An arginine projects from a helix of the Streptomyces type VII secretion system (Wss) protein ESAT-6, surrounded by small polar and aliphatic side chains. This site was the target of an antibody Fv. All structures and effects described here were predicted computationally and assessed at the interface; none was measured.

Target sequence: MTHSDGDHFGNITGNLFSRVQNATGGDVYVGAPTQDPTALELQRLIAELQQLLTQYATVLPDADGLRDDTEQLGAQLQRDRPNPSVVRGLLDSLTAGAGSVTAVLTAVRSLASFVSGLL

Starting Fv: VH: QVQLVQSGAEVKKPGASVKLSCKASGFTLNSDFVSWVRQAPGQGLEWMGEILLWLDMKNYAQKFQGRVTITADTSTSTAYMELSSLRSEDTAVYYCARERFDKSSLKPFSFPISYASWGQGTLVTVSS VL: DIQMTQSPSSLSASVGDKVTITCHASQGVLGFLAWYQQKPGKAPKPLIYAASNLASGVPSRFSGGGSGADYTLTISSLQPEDFATYYCQQQGNLSSTFGQGTKVEIK

Residues are numbered sequentially along each chain, making the target's arginine R109. Each mutant was built on, and compared with, the best design so far, termed the template.

## Mutant 1: light-chain G28L/L94D

Light-chain G28 grazed target T102, while light-chain L94 rested against target T95 and L105. With G28L/L94D engineered in, the Fv was predicted to be a far looser partner, and both changes were discarded. No reliable binding mode emerged. A carboxylate may be poorly tolerated beside the target's leucine, although neither change was tested alone.

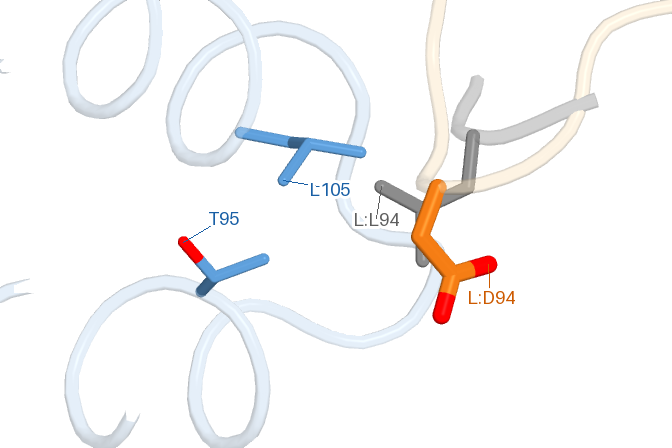
Light-chain L94D near target T95 and L105, with the old side chain gray, the new one orange and target residues blue. Each close-up shows one of several predicted models, with close polar atoms joined by dashes; the description keeps to bonds found in a majority of the models.

## Mutant 2: heavy-chain E99R/F111Y

Heavy-chain E99 formed a salt bridge with target R109, whereas heavy-chain F111 had no consistent target contact. Predicted affinity fell sharply, and the template was retained. The complex could not be modelled with confidence. E99R plausibly replaced attraction with repulsion between two arginines, but F111Y may have contributed.

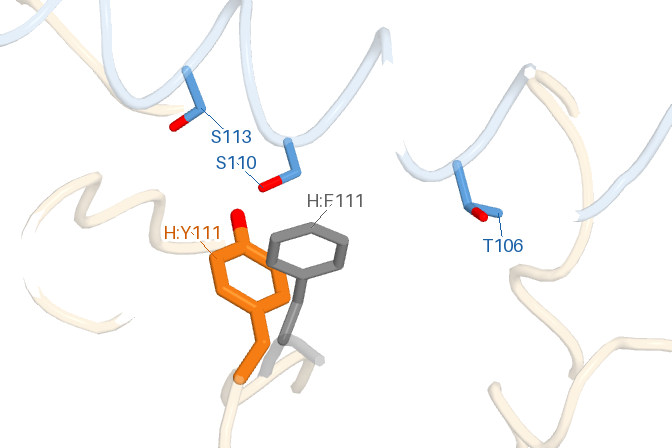
Heavy-chain F111Y, superposed on the template's pose, near target T106, S110 and S113.

## Mutant 3: heavy-chain F109P

Heavy-chain F109, in CDR-H3, lay against target L45, E48, L49, L52 and A107. The F109P mutant had lower computed affinity than the template and was dropped. Its placement was uncertain. In this template, proline probably could not replace the aromatic ring's coverage of a largely hydrophobic patch.

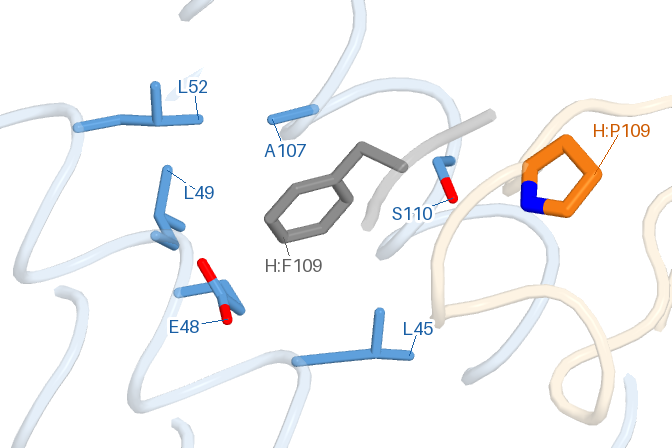
Heavy-chain F109P, superposed on the template's pose, near target L45, E48, L49, L52 and A107.

## Mutant 4: heavy-chain M57H/light-chain F32A

Heavy-chain M57 contacted target L91 and A112, and light-chain F32 covered target T106. Introducing both changes gave a much looser predicted partner, so neither was kept. No dependable pose was found. Both may have cost nonpolar contact, histidine being more polar and alanine much smaller, but their effects were not separated.

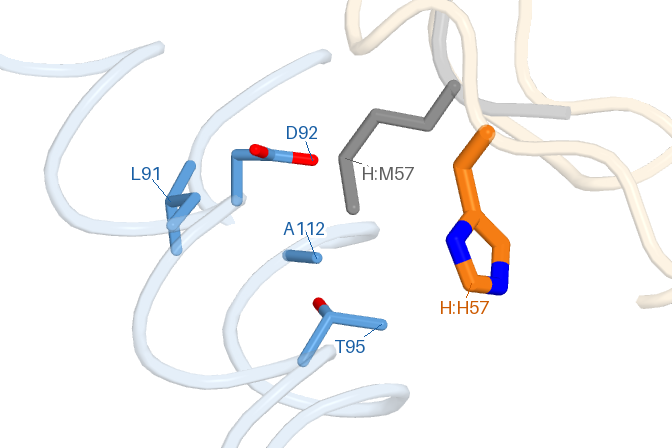
Heavy-chain M57H near target L91, D92, T95 and A112.

## Mutant 5: heavy-chain F33Y

Heavy-chain F33, in CDR-H1, leaned on target R109. Predicted affinity for F33Y went up, and this mutant became the template. Tyrosine preserved the packing and added a hydrogen bond to the arginine's backbone, the likely source of the gain.

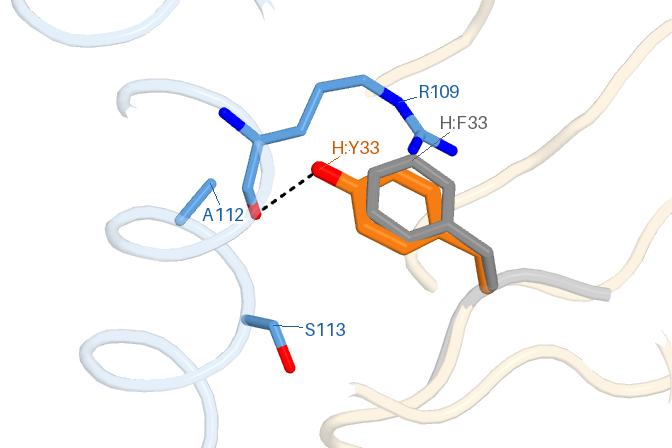
Heavy-chain F33Y near target R109, A112 and S113.

## Mutant 6: heavy-chain K103R

Heavy-chain K103, in CDR-H3, only brushed target F114. The K103R mutant resembled the template in computed affinity and was not adopted. Arginine packed against target F114 and hydrogen-bonded to S113, and further hydrogen bonds formed elsewhere to target R88, E48 and S110. However, heavy-chain F109 lost its packing against target L45, L49 and A107, possibly cancelling those gains.

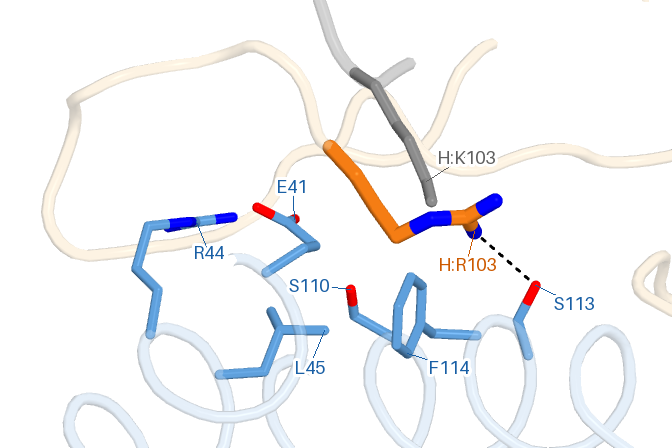
Heavy-chain K103R near target R44, L45, S110, S113 and F114.

## Mutant 7: light-chain S96F

Light-chain S96, in CDR-L3, made no persistent target contact. With S96F installed, the Fv was modelled as a tighter partner, and the change was carried forward. The new ring packed against target R109. Aromatic faces suit arginine's flat, cationic guanidinium group, which may explain the benefit.

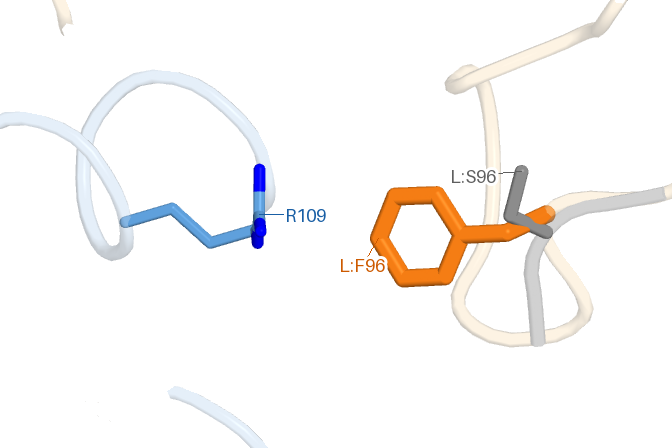
Light-chain S96F beside target R109, with the earlier Fv superposed on the new pose.

## Mutant 8: heavy-chain P108R

Heavy-chain P108 made a backbone hydrogen bond with target R44 and sat against target E48. Predicted affinity dropped steeply, leaving the template unchanged. The mutant had no well-defined binding mode. Losing proline's rigidity may have loosened CDR-H3, and the added charge may have repelled target R44.

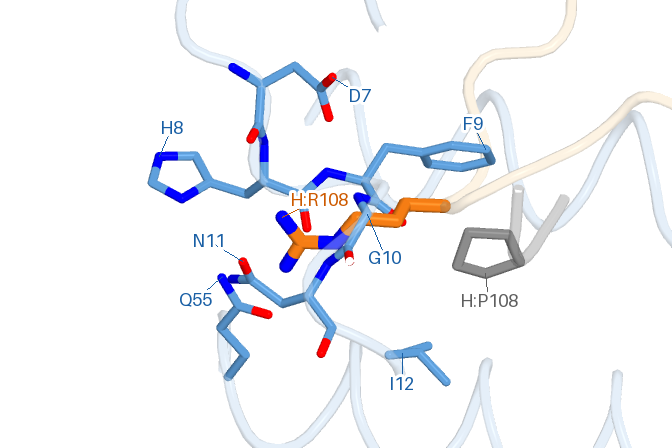
Heavy-chain P108R, superposed on the template's pose, with target D7 through I12 and Q55.

## Mutant 9: heavy-chain K103R/light-chain Q91Y

Heavy-chain K103 lightly touched target S113 and F114, as light-chain Q91 did target T106. This mutant had higher computed affinity than the template and replaced it. The arginine again engaged target S113 and F114, while the tyrosine found no stable contact. Heavy-chain P112 gained packing against target T106, and light-chain N93 replaced light-chain G92 in hydrogen-bonding to target T102. Since K103R alone had been neutral, the gain may have depended on an indirect effect of Q91Y or on the newer template.

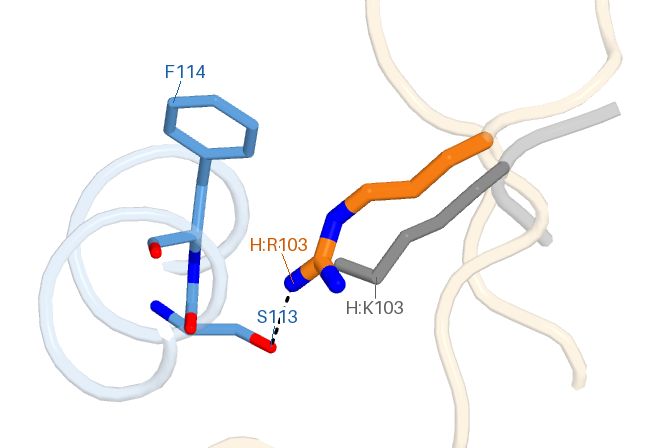
Heavy-chain K103R beside target S113 and F114.

## Mutant 10: heavy-chain E50G

Heavy-chain E50, in CDR-H2, formed a salt bridge with target R109. Once E50G was introduced, the Fv was expected to bind far more loosely, and the change was rejected. No trustworthy pose remained. Loss of the charge pair was the likeliest cause, although glycine could also have unsettled the backbone.

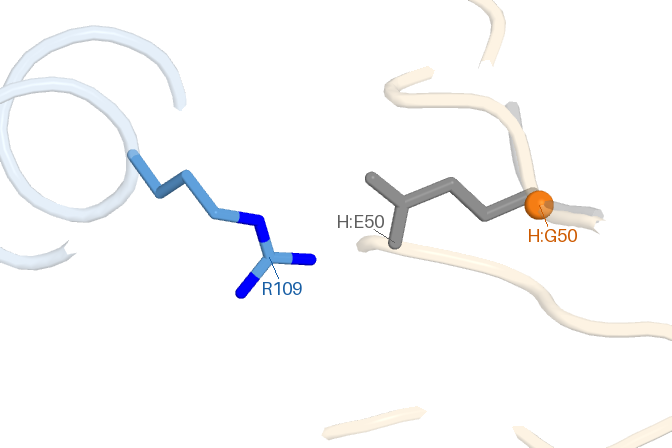
Heavy-chain E50G, superposed on the template's pose, beside target R109.

## Mutant 11: heavy-chain W54Q

Heavy-chain W54, in CDR-H2, lay over target S116 and L119. Predicted affinity rose, and W54Q entered the template. Glutamine kept only the contact with target S116, and heavy-chain Y33 lost its hydrogen bond to target R109. A smaller polar side chain may suit a neighbouring serine, but the contacts did not explain the gain.

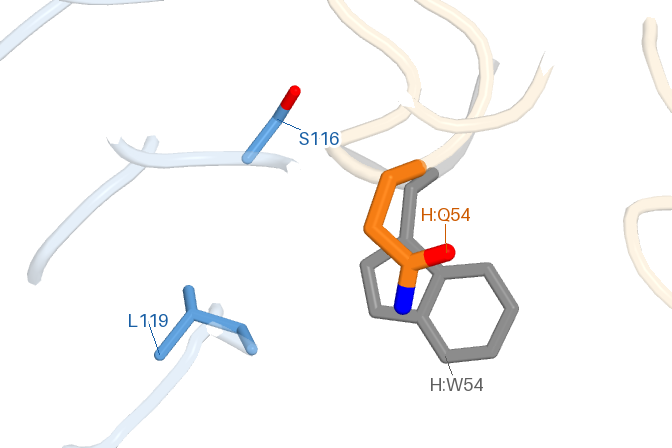
Heavy-chain W54Q near target S116 and L119.

## Mutant 12: heavy-chain F109Y/light-chain L30S

Heavy-chain F109 now packed only against target E48, and light-chain L30 against target T102 and A103. The mutant's computed affinity was similar to that of the template, which was retained. Tyrosine added a backbone hydrogen bond with target E48 and packing against L52, while serine kept only target T102. Gains and losses may have balanced.

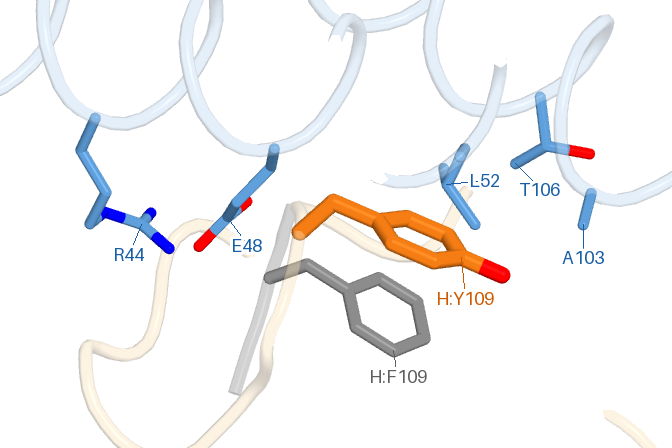
Heavy-chain F109Y near target R44, E48, L52, A103 and T106.

## Mutant 13: heavy-chain F109P/I113S and light-chain Y91L/G92A

Heavy-chain F109 contacted target E48, and light-chain G92 skimmed target T102, L105 and T106. Heavy-chain I113 and light-chain Y91 lacked consistent contacts. Together, the four changes produced a tighter predicted partner, which became the template. Alanine packed against target T102 and leucine grazed T106, while proline and serine made no lasting contact. The pose shifted: heavy-chain R103 reached target R44 and L45, and heavy-chain Y33 reached target S113, while some packing against target A103, T106 and A112 was lost. F109P, unfavourable earlier, was perhaps tolerated because the ring had already left its hydrophobic patch. No single change could be credited.

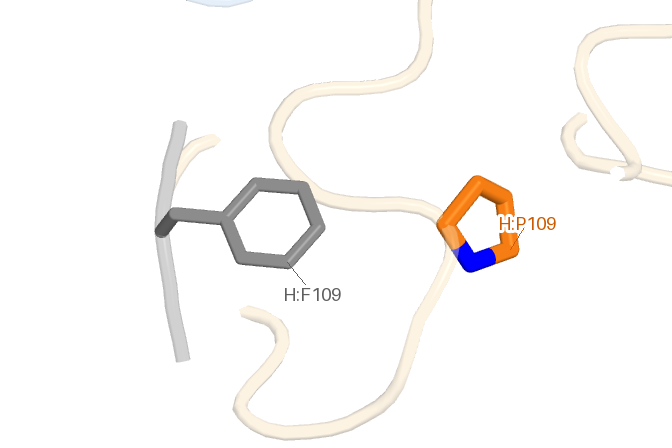
Heavy-chain F109P, with the earlier Fv superposed on the new pose and no target residue close enough to draw.

## Mutant 14: light-chain L30D/N93T

Light-chain L30 rested on target T102, while light-chain N93 hydrogen-bonded to that threonine and contacted target S100. Predicted affinity stayed about the same, and neither change was kept. Both new side chains made only glancing contacts. A new backbone hydrogen bond between heavy-chain S110 and target T106 may have compensated.

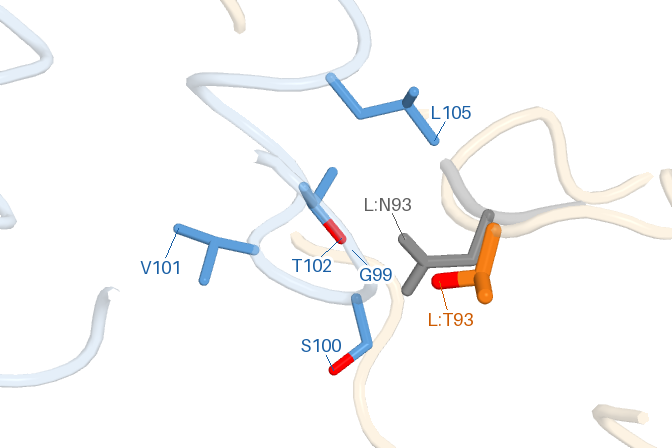
Light-chain N93T near target G99, S100, V101, T102 and L105.

## Final design and preferences of the site

Mutant 13 was the best design overall, with a confidently modelled interface and far better predicted binding than the starting Fv. It carried heavy-chain F33Y/W54Q/K103R/F109P/I113S and light-chain Q91L/G92A/S96F.

Final Fv: VH: QVQLVQSGAEVKKPGASVKLSCKASGFTLNSDYVSWVRQAPGQGLEWMGEILLQLDMKNYAQKFQGRVTITADTSTSTAYMELSSLRSEDTAVYYCARERFDRSSLKPPSFPSSYASWGQGTLVTVSS VL: DIQMTQSPSSLSASVGDKVTITCHASQGVLGFLAWYQQKPGKAPKPLIYAASNLASGVPSRFSGGGSGADYTLTISSLQPEDFATYYCQQLANLSFTFGQGTKVEIK

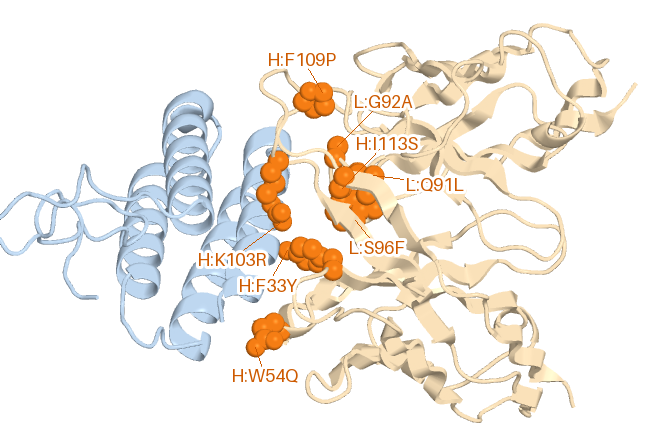
The final complex, with the target pale blue, the Fv pale orange and side chains differing from the start as orange spheres.

The predictions chiefly favoured enclosing target R109 with carboxylates at heavy-chain 50 and 99 and aromatic rings at heavy-chain 33 and 101 and light-chain 96. Around this core, hydrophobic side chains supplied packing: heavy-chain M57 against target L91, heavy-chain F111 against target L45 and A107, and light-chain F32 against target T102 and T106. Heavy-chain R103 hydrogen-bonded to target S110 and S113, and heavy-chain D56 paired with target R88. Glutamine was preferred to tryptophan at heavy-chain 54, while light-chain 30 appeared tolerant.

The predictions disfavoured removing the acid at heavy-chain 50, placing arginine at heavy-chain 108, and removing the heavy-chain F109 ring while it covered the target's leucines. Paired changes also argued, less conclusively, against reversing the charge at heavy-chain 99 and against trading the nonpolar contacts at heavy-chain 57 and light-chain 32 and 94 for polar or very small side chains.